The target is the Fe-S cluster assembly sulfur transfer protein SufU, from Gammaproteobacteria.

Target sequence: MLNENKNLYKDKLLQHFKQPKNKHSAPFDAHMLTARGSNPRCGDDIELGVSLAHINGIKHIEHVGFRGRACSICIASASMMTEVVSNLTCQEALKLANTMQAWIKDTSIDERHIPELLQPLLAVRGHPARHKCVLLAWNALASALSIDAPKLTTAE

Starting minibinder sequence: WTRERRIFLRFVKKLEAADNEEEQERILEEFKIEFEGIEKDSSIAYRLYHLLQDFVELGLTEEEIMELFEIFEED

In silico complex, binder last:
């Protein structure tokens, strides 16, 4: 069987929609970086909150949470994102966000470079109309991390 | 949400009976048109539309999609 994981991918997506990780009901602390992901045509409207830690002069993501209302795929993607980017450097998280944009749209990306936790999102690759939903949280993350980057000269 | 639920379930049934992707797309478009006339908040209409897309694209059962509807209804 080429892909016995179709039902597993569905089950993981549903799990993350029903019980999303790091979803908040209250506003984020004033110290957190925030960014909004919004798609009014699709009713997706989320806000990310990111806290950073500095370790040996390098910015690391300490925590990412999200809040708001969105379609099931957007919520599942945001939930998965918050788990995989915890404790990454900001540079690593931005690289992953860029890889996700390519990976969802272009099947030439080696899937072994994509964390296993994100692989259920493969279920939407065949559905271009859902790509914005999948990527909304990732785009918001990139925005949040870029705002705190007066030193970013090459990643822009 | 009673009217919204009844309409949503009707379209779930229509999608279950559809024979191909072209028919499914037509049914989804029909939902958008019908629901725009009922729901003041267009974001709710689009989120329910995406729920029907999930039903088709992810191969959900009727029980699974109605469970997601109920989560949405509580929100």
């Amino acid at each position: 069987m080429l892909n016995e994981n179709k039902n597993l991918y569905k089950d993981k997506l549903l799990q993350h929609f029903k019980q999303p990780k790091n979803k908040h009901s209250a506003p984020f602390d004033a110290h957190m970086l925030t960014a909004r992901g919004s798609n009014p045509r699709c009713g997706d409207d989320i806000e990310l909150g990111v806290s950073l830690a500095h370790i040996n002069g390098i910015k690391h993501i300490e925590h990412v949470g999200f809040r708001g209302r969105a379609c099931s795929i957007c919520i599942a993607s945001a939930s998965m994102m918050t788990e995989v980017v915890s404790n990454l450097t900001c540079q690593e998280a931005l690289k992953l966000a860029n890889t996700m944009q390519a990976w969802i749209k272009d099947t030439s990306i080696d899937e072994r470079h994509i964390p296993e936790l994100l692989q259920p999102l493969l279920a939407v690759r065949g559905h271009p109309a859902r790509h914005k939903c999948v990527l909304l949280a990732w785009n918001a993350l990139a925005s949040a991390l870029s705002i705190d980057a007066p030193k970013l000269t090459t990643a822009e | 949400w009673t009217r919204e639920r009844r309409i949503f379930l009707r379209f779930v049934k229509k999608l279950e009976a559809a024979d191909n992707e072209e028919e499914q797309e037509r049914i989804l478009e029909e939902f958008k048109i019908e629901f725009e006339g009922i729901e003041k908040d267009s974001s709710i209409a689009y989120r329910l539309y995406h729920l029907l897309q999930d039903f088709v694209e992810l191969g959900l059962t009727e029980e699974e999609i109605m469970e997601l509807f109920e989560i949405f209804e509580e929100d």

All structures and outcomes here are computational: a prediction, not an assay, decides how each mutant fares.

The first mutant is R5E + F72Y + D75Q. The binder's Arg5 has no stable contact, while Phe72 and Asp75 only graze the target's Ala70 and Arg69, respectively. For binding to the target, the set is predicted to be inconsequential, so the starting design remains the current lead. Tyr72 rests on the target's Phe17 and Cys71 and hydrogen-bonds to its Ser72 backbone, while Gln75 reaches its Arg69 and Ala70. These added contacts bring no net gain.

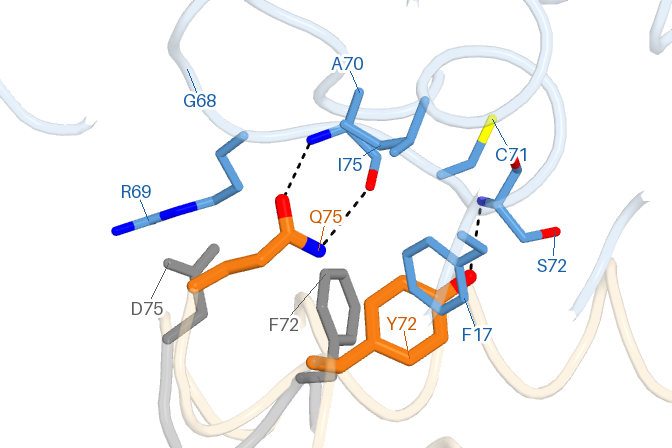
F72Y and D75Q near the target's Phe17, Arg69, Ala70, Cys71 and Ser72, with old side chains gray, new ones orange and target residues blue. Dashes in these pictures mark polar contacts in a single prediction; only those that persist from model to model count as bonds in the text.

In H50D + D54N + E67Y, the original His50 lies against the target's Cys42 and Cys71. Asp54 hydrogen-bonds to the target's Ser72 and forms a salt bridge with its Arg130, and Glu67 pairs with its Lys18. Judged against the current lead, the predicted hold is looser. Asp50 takes up the Arg130 bridge but leaves Cys42, while Asn54 and Tyr67 keep their neighbours without the charge pairing. Moving one salt bridge and removing another may be a poor trade.

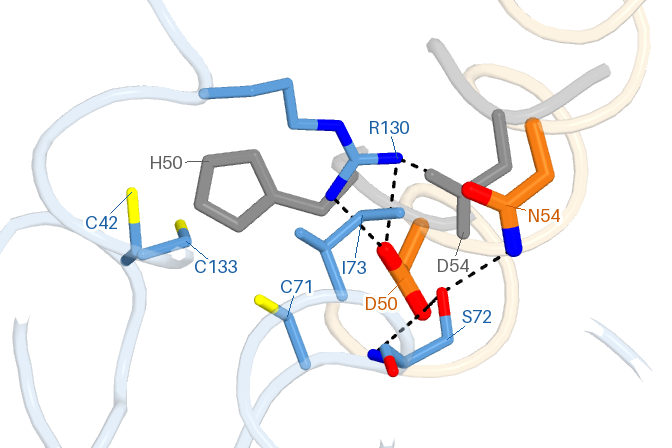
H50D and D54N beside the target's Cys42, Cys71, Ser72 and Arg130.

I44L + Q53N + D75H changes Ile44, which has no lasting contact, Gln53, which leans on the target's Arg130, and Asp75, which brushes its Arg69. The prediction is a regression from the current lead. The shorter Asn53 hardly reaches Arg130, Leu44 and His75 add nothing, and the binder's His50 loses the target's Cys71. Thinner packing may explain the decline.

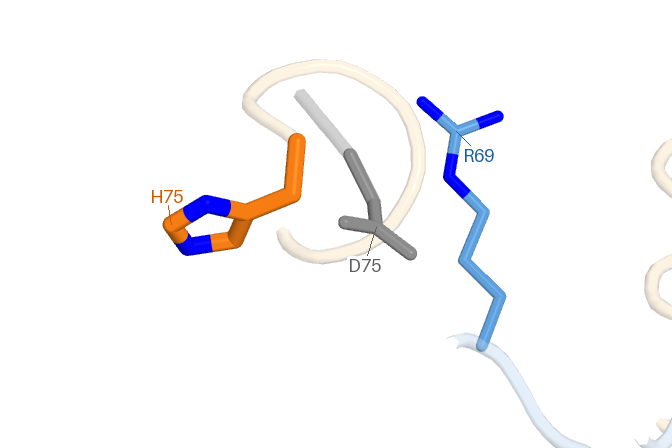
D75H next to the target's Arg69.

H50Q + D54Y + E57Y replaces the histidine on the target's cysteines and both acids paired with its Arg130. Of these, Glu57 also touches the target's His127. For binding, the combination is predicted to be very harmful. No reliable bound structure emerges, but bulky neutral rings would plausibly crowd Arg130 and leave its charge unpaired.

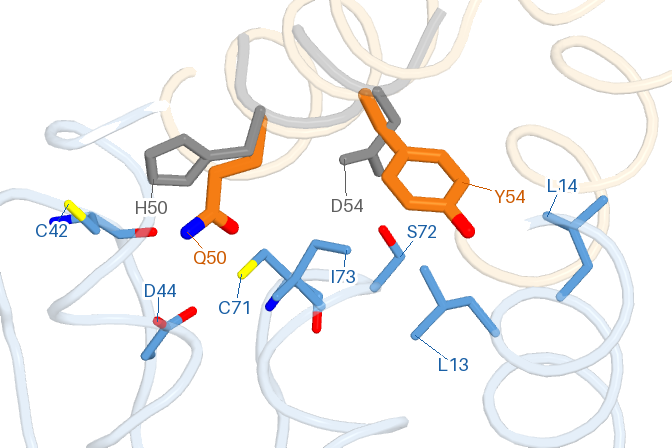
H50Q and D54Y, overlaid on the current lead's pose, near the target's Cys42, Cys71 and Ser72.

In S43R + L58E + L68K, Ser43 starts without a stable partner, Leu58 touches the target's Leu13, and Leu68 sits on its Leu14, Phe17 and Lys18. The modelled hold is far looser than the current lead's. The mutant cannot be placed with confidence, probably because charges against this greasy helix face would shed water with little compensation.

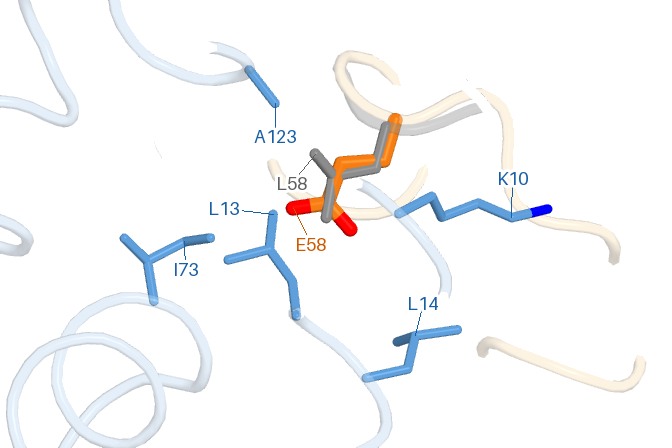
L58E, overlaid on the current lead's pose, among the target's Lys10, Leu13, Leu14 and Ile73.

E57D + E64W + I71Y alters Glu57, beside the target's His127 and Arg130, and Ile71, on its Phe17 and Lys18. Glu64 bridges to the target's Lys10 and touches its Leu14, though it sits near the like-charged Asp11. The predicted result is a large regression, with the binding position uncertain. Asp57 may be too short, Trp64 cannot form a salt bridge, and both new rings may crowd the helix.

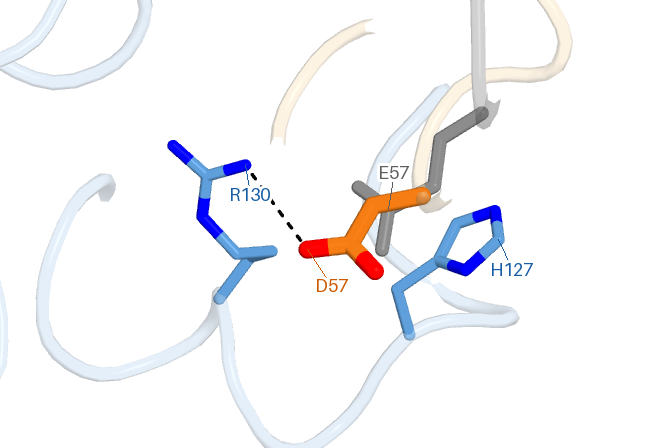
E57D with the target's His127 and Arg130.

Q53R + I71V + F72Y changes Gln53, against the target's Arg130, Ile71, on its Phe17 and Lys18, and Phe72, at the edge of its Ala70. For binding, the set is predicted to be highly beneficial, and all three mutations enter the current lead. Tyr72 lies on Phe17 and hydrogen-bonds to the target's backbone at Ala70 and Ser72. Val71 keeps isoleucine's partners, Arg53 has no stable contact, and the binder's Glu67 stops packing on Lys18. Tyrosine suits this meeting of a nonpolar surface and exposed backbone, but F72Y brought no gain in the first mutant, so its companions probably matter.

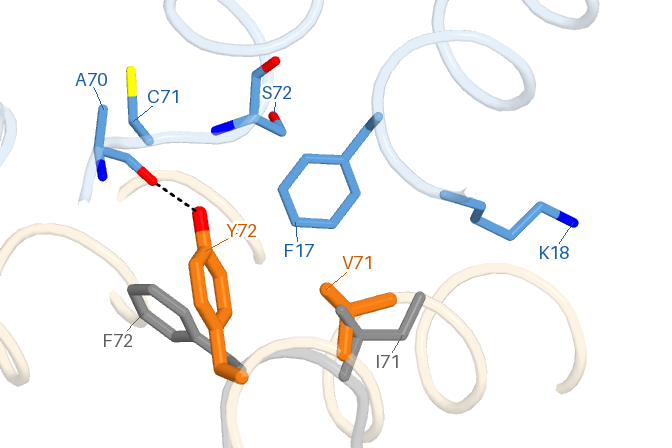
F72Y and I71V beside the target's Phe17, Lys18, Ala70 and Ser72.

In G59D + E64D + L68F, the loop residue Gly59 skims the target's Lys10, Glu64 pairs with that lysine, and Leu68 covers its Leu14, Phe17 and Lys18. Against the current lead, the predicted hold is much looser. The shorter Asp64 loses the salt bridge, and Asp59 does not replace it. Phe68 keeps leucine's partners and adds the target's Ser72, so the lost bridge or a loop strained without glycine may be responsible.

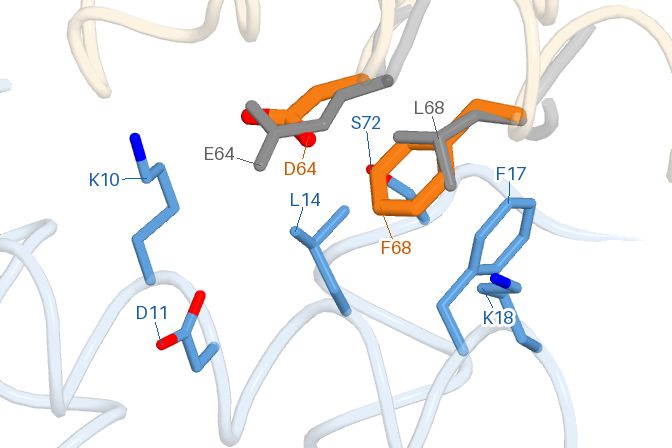
L68F and E64D near the target's Lys10, Asp11, Leu14, Phe17 and Lys18.

Y46R + F69H + D75Q replaces Tyr46, on the target's Arg41 and Cys42, Phe69, which has no stable target contact, and Asp75, now paired with the target's Arg69. The prediction is a steep regression. Arg46 keeps tyrosine's neighbours and adds the target's Pro40, while Gln75 trades the salt bridge for hydrogen bonds. The binder's Tyr72 gains the target's Cys71 but loses its bond to Ala70, and Val71 leaves Lys18. His69 may be unsettling the binder's fourth helix, though nothing isolates it.

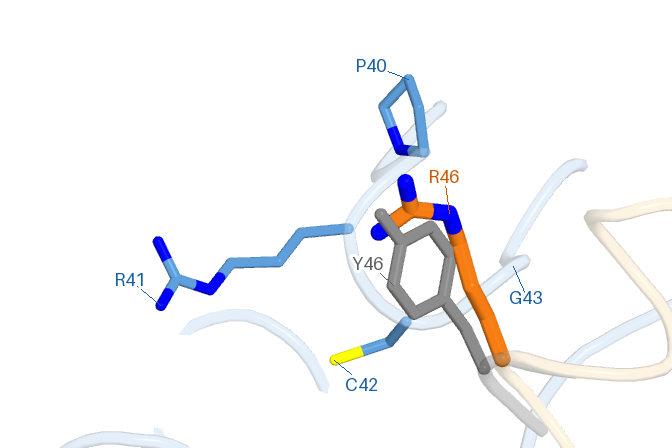
Y46R by the target's Pro40, Arg41, Cys42 and Gly43.

L68Q + V71K + D75A changes the two nonpolar residues over the target's Phe17 and Lys18, plus the acid paired with its Arg69. For binding, this is predicted to be severely harmful, and no dependable complex emerges. Polar side chains probably cover Phe17 poorly, and Lys71 would bring a positive charge toward Lys18.

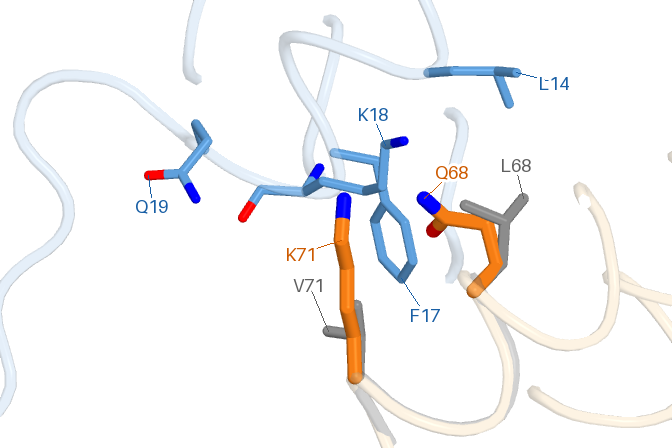
L68Q and V71K, overlaid on the current lead's pose, facing the target's Leu14, Phe17 and Lys18.

In R47T + G59D + L68I, Arg47 initially lies along the target's Gly43, Arg69 and Ala70, hydrogen-bonding to the Gly43 backbone. Gly59 brushes the target's Lys10, and Leu68 covers its Leu14, Phe17 and Lys18. The computed hold is far looser than the current lead's. Thr47 scarcely reaches the target, and both Ile68 and Val71 lose Lys18. Threonine is probably too short, but G59D has now appeared in two large declines and is also suspect.

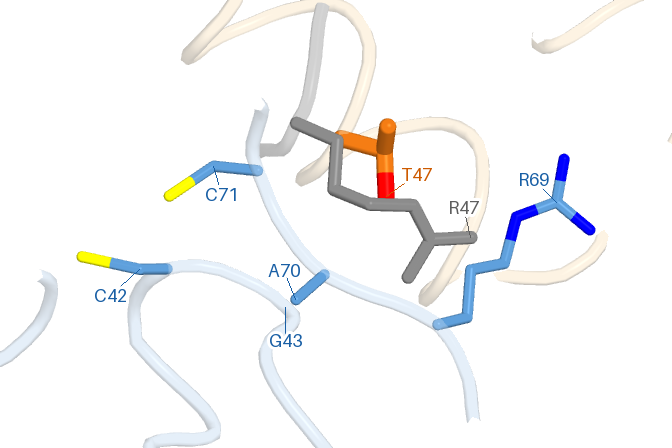
R47T near the target's Gly43, Arg69 and Ala70.

E57Y + L60D + Y72Q alters Glu57, against the target's His127, Leu60, on its Lys10 and Leu14, and Tyr72, which links its Phe17 to the nearby backbone. A major regression is predicted, with no trustworthy placement of the binder. Removing nonpolar cover from both Leu14 and Phe17 is a likely cause, although Tyr57 may contribute.

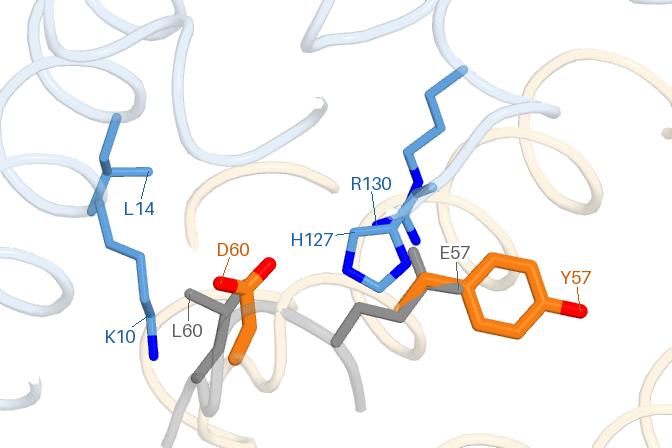
E57Y and L60D with the target's Lys10, Leu14, His127 and Arg130.

K40G + R47Y + L68M changes Lys40, a loop residue without stable contacts, Arg47, along the target's Gly43, Arg69 and Ala70, and Leu68, on its Leu14, Phe17 and Lys18. For binding, the set is predicted to be beneficial, and all three mutations join the current lead. Tyr47 keeps arginine's contacts, and Met68 retains Leu14 and Phe17. The binder's Asp41 now pairs with Arg69, and its Tyr46 shifts from the target's Arg41 to Gly43 and a hydrogen bond with the target's Asp44. Less positive charge near Arg69, or a more flexible loop, may permit this adjustment.

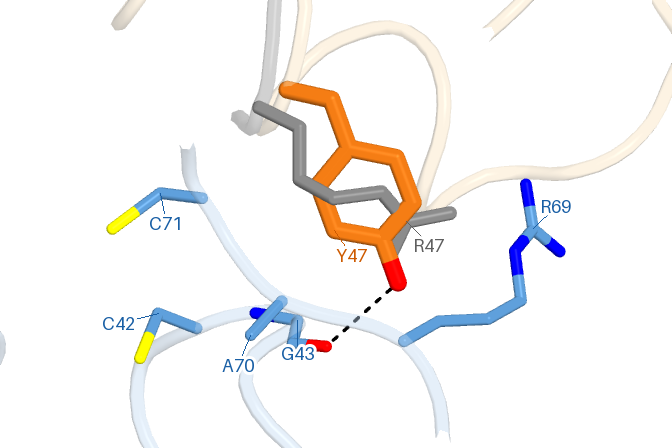
R47Y alongside the target's Gly43, Arg69 and Ala70.

In K32L + I44L + Y46R, Lys32 has no stable partner and Ile44 just grazes the target's Arg69. Tyr46 rests on the target's Cys42, Gly43, Asp44 and Cys71, hydrogen-bonding to Asp44. Against the current lead, the predicted hold is looser. Arg46 only skims the loop, neither leucine engages the target, and the binder's His50 picks up Cys42. Losing the ring's packing may contribute.

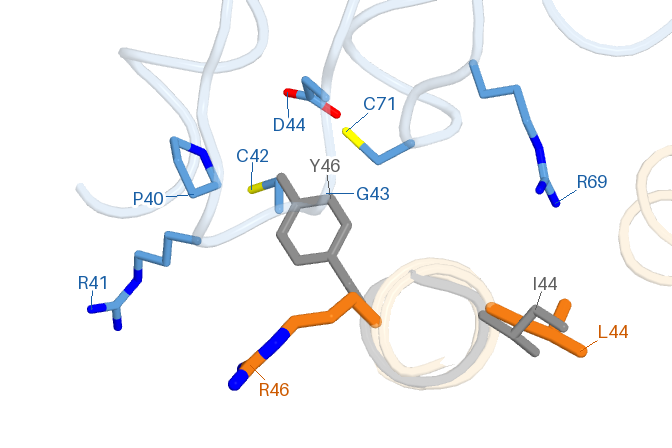
Y46R and I44L near the target's Cys42, Gly43, Asp44, Arg69 and Cys71.

E57R + E67A + D75A removes three acids: Glu57 pairs with the target's Arg130 and touches its His127, Glu67 pairs with its Lys18, and Asp75 brushes its Arg69. The prediction is a large regression. Arg57 hydrogen-bonds to His127, but both salt bridges vanish and the binder's Tyr46 loses the target's Gly43 and Asp44. Shedding negative charge probably suits this basic surface badly.

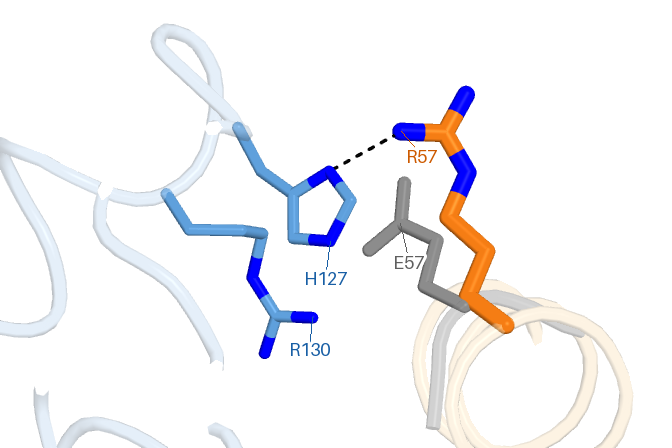
E57R beside the target's His127 and Arg130.

Y46F + E57K + L58Q changes Tyr46, bonded to the target's Asp44, Glu57, paired with its Arg130, and Leu58, on its Leu13. For binding, the set is predicted to be strongly harmful, and the binder finds no well-defined position. Phe46 lacks the bonding hydroxyl, but likelier causes are Lys57 repelling Arg130 and polar Gln58 facing Leu13.

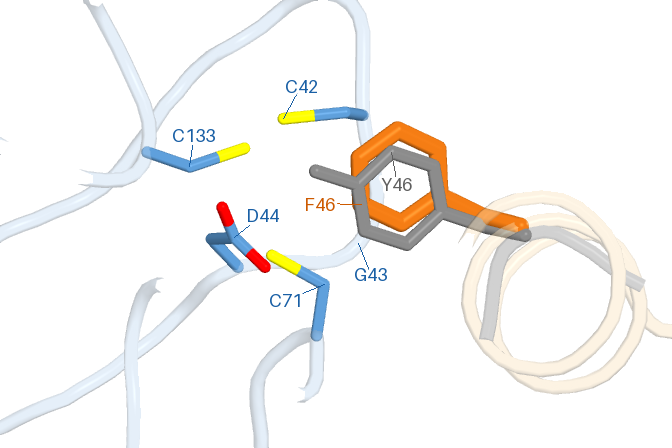
Y46F, overlaid on the current lead's pose, near the target's Cys42, Gly43, Asp44 and Cys71.

Y46R + Y47R + Y49K replaces Tyr46, on the target's Cys42 loop and Cys71, Tyr47, along its Gly43, Arg69 and Ala70, and Tyr49, which has no stable contact. The predicted hold is neither firmer nor looser, so the current lead stays. Arg47 keeps tyrosine's contacts, while Arg46 touches the target's Arg41 and hydrogen-bonds to its Pro40 backbone. The binder's Asp41 loses its salt bridge, and His50 moves from Cys71 to Cys42. Neither tyrosine at the interface here seems essential, and Y46R alone is unlikely to explain the earlier declines.

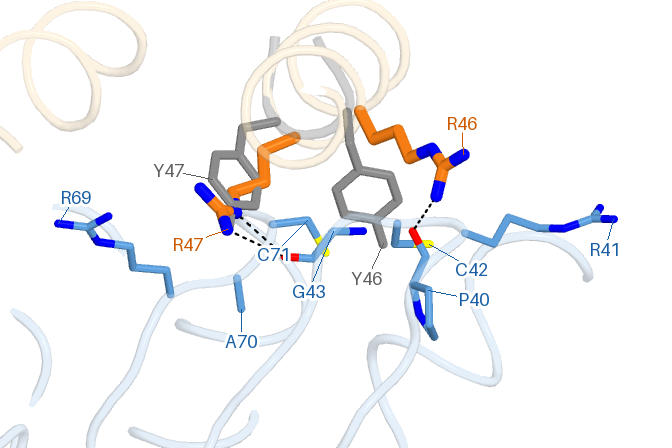
Y47R and Y46R with the target's Pro40, Arg41, Gly43, Arg69 and Ala70.

The best design overall carries K40G + R47Y + Q53R + L68M + I71V + F72Y. It has a confidently modelled interface and is predicted to bind far better than the start.

Final sequence: WTRERRIFLRFVKKLEAADNEEEQERILEEFKIEFEGIEGDSSIAYYLYHLLRDFVELGLTEEEIMEMFEVYEED

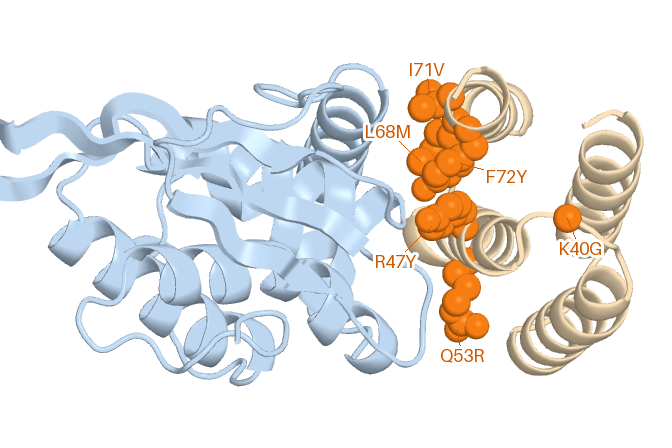
The whole final complex, with the target pale blue, the binder pale orange and side chains that differ from the start as orange spheres.

Because the mutations came in groups, any preference at a single position is an inference. The predictions favor nonpolar cover for the target's Leu13, Leu14 and Phe17: leucines at binder positions 58 and 60, methionine or leucine at 68, and a compact residue such as valine at 71. Tyrosine at 72 fits beside them, combining a ring for Phe17 with a hydroxyl for the target's backbone.

Around that patch, they favor binder acids facing the target's basic residues: Asp54 and Glu57 for Arg130, Glu64 for Lys10, and Glu67 for Lys18. The binder's His50 stays near the target's cysteines, while positions 46 and 47 accept tyrosine or arginine, both large enough to reach the Cys42 loop and hydrogen-bond to it.

The changes to avoid, as far as the predictions show, are polar or charged residues on the nonpolar patch, shortened or neutralized acids, and positive charge or a bulky ring at 57. Aspartate in place of the binder's Gly59 and a short side chain at 47 also appear only in mutants predicted to bind much worse.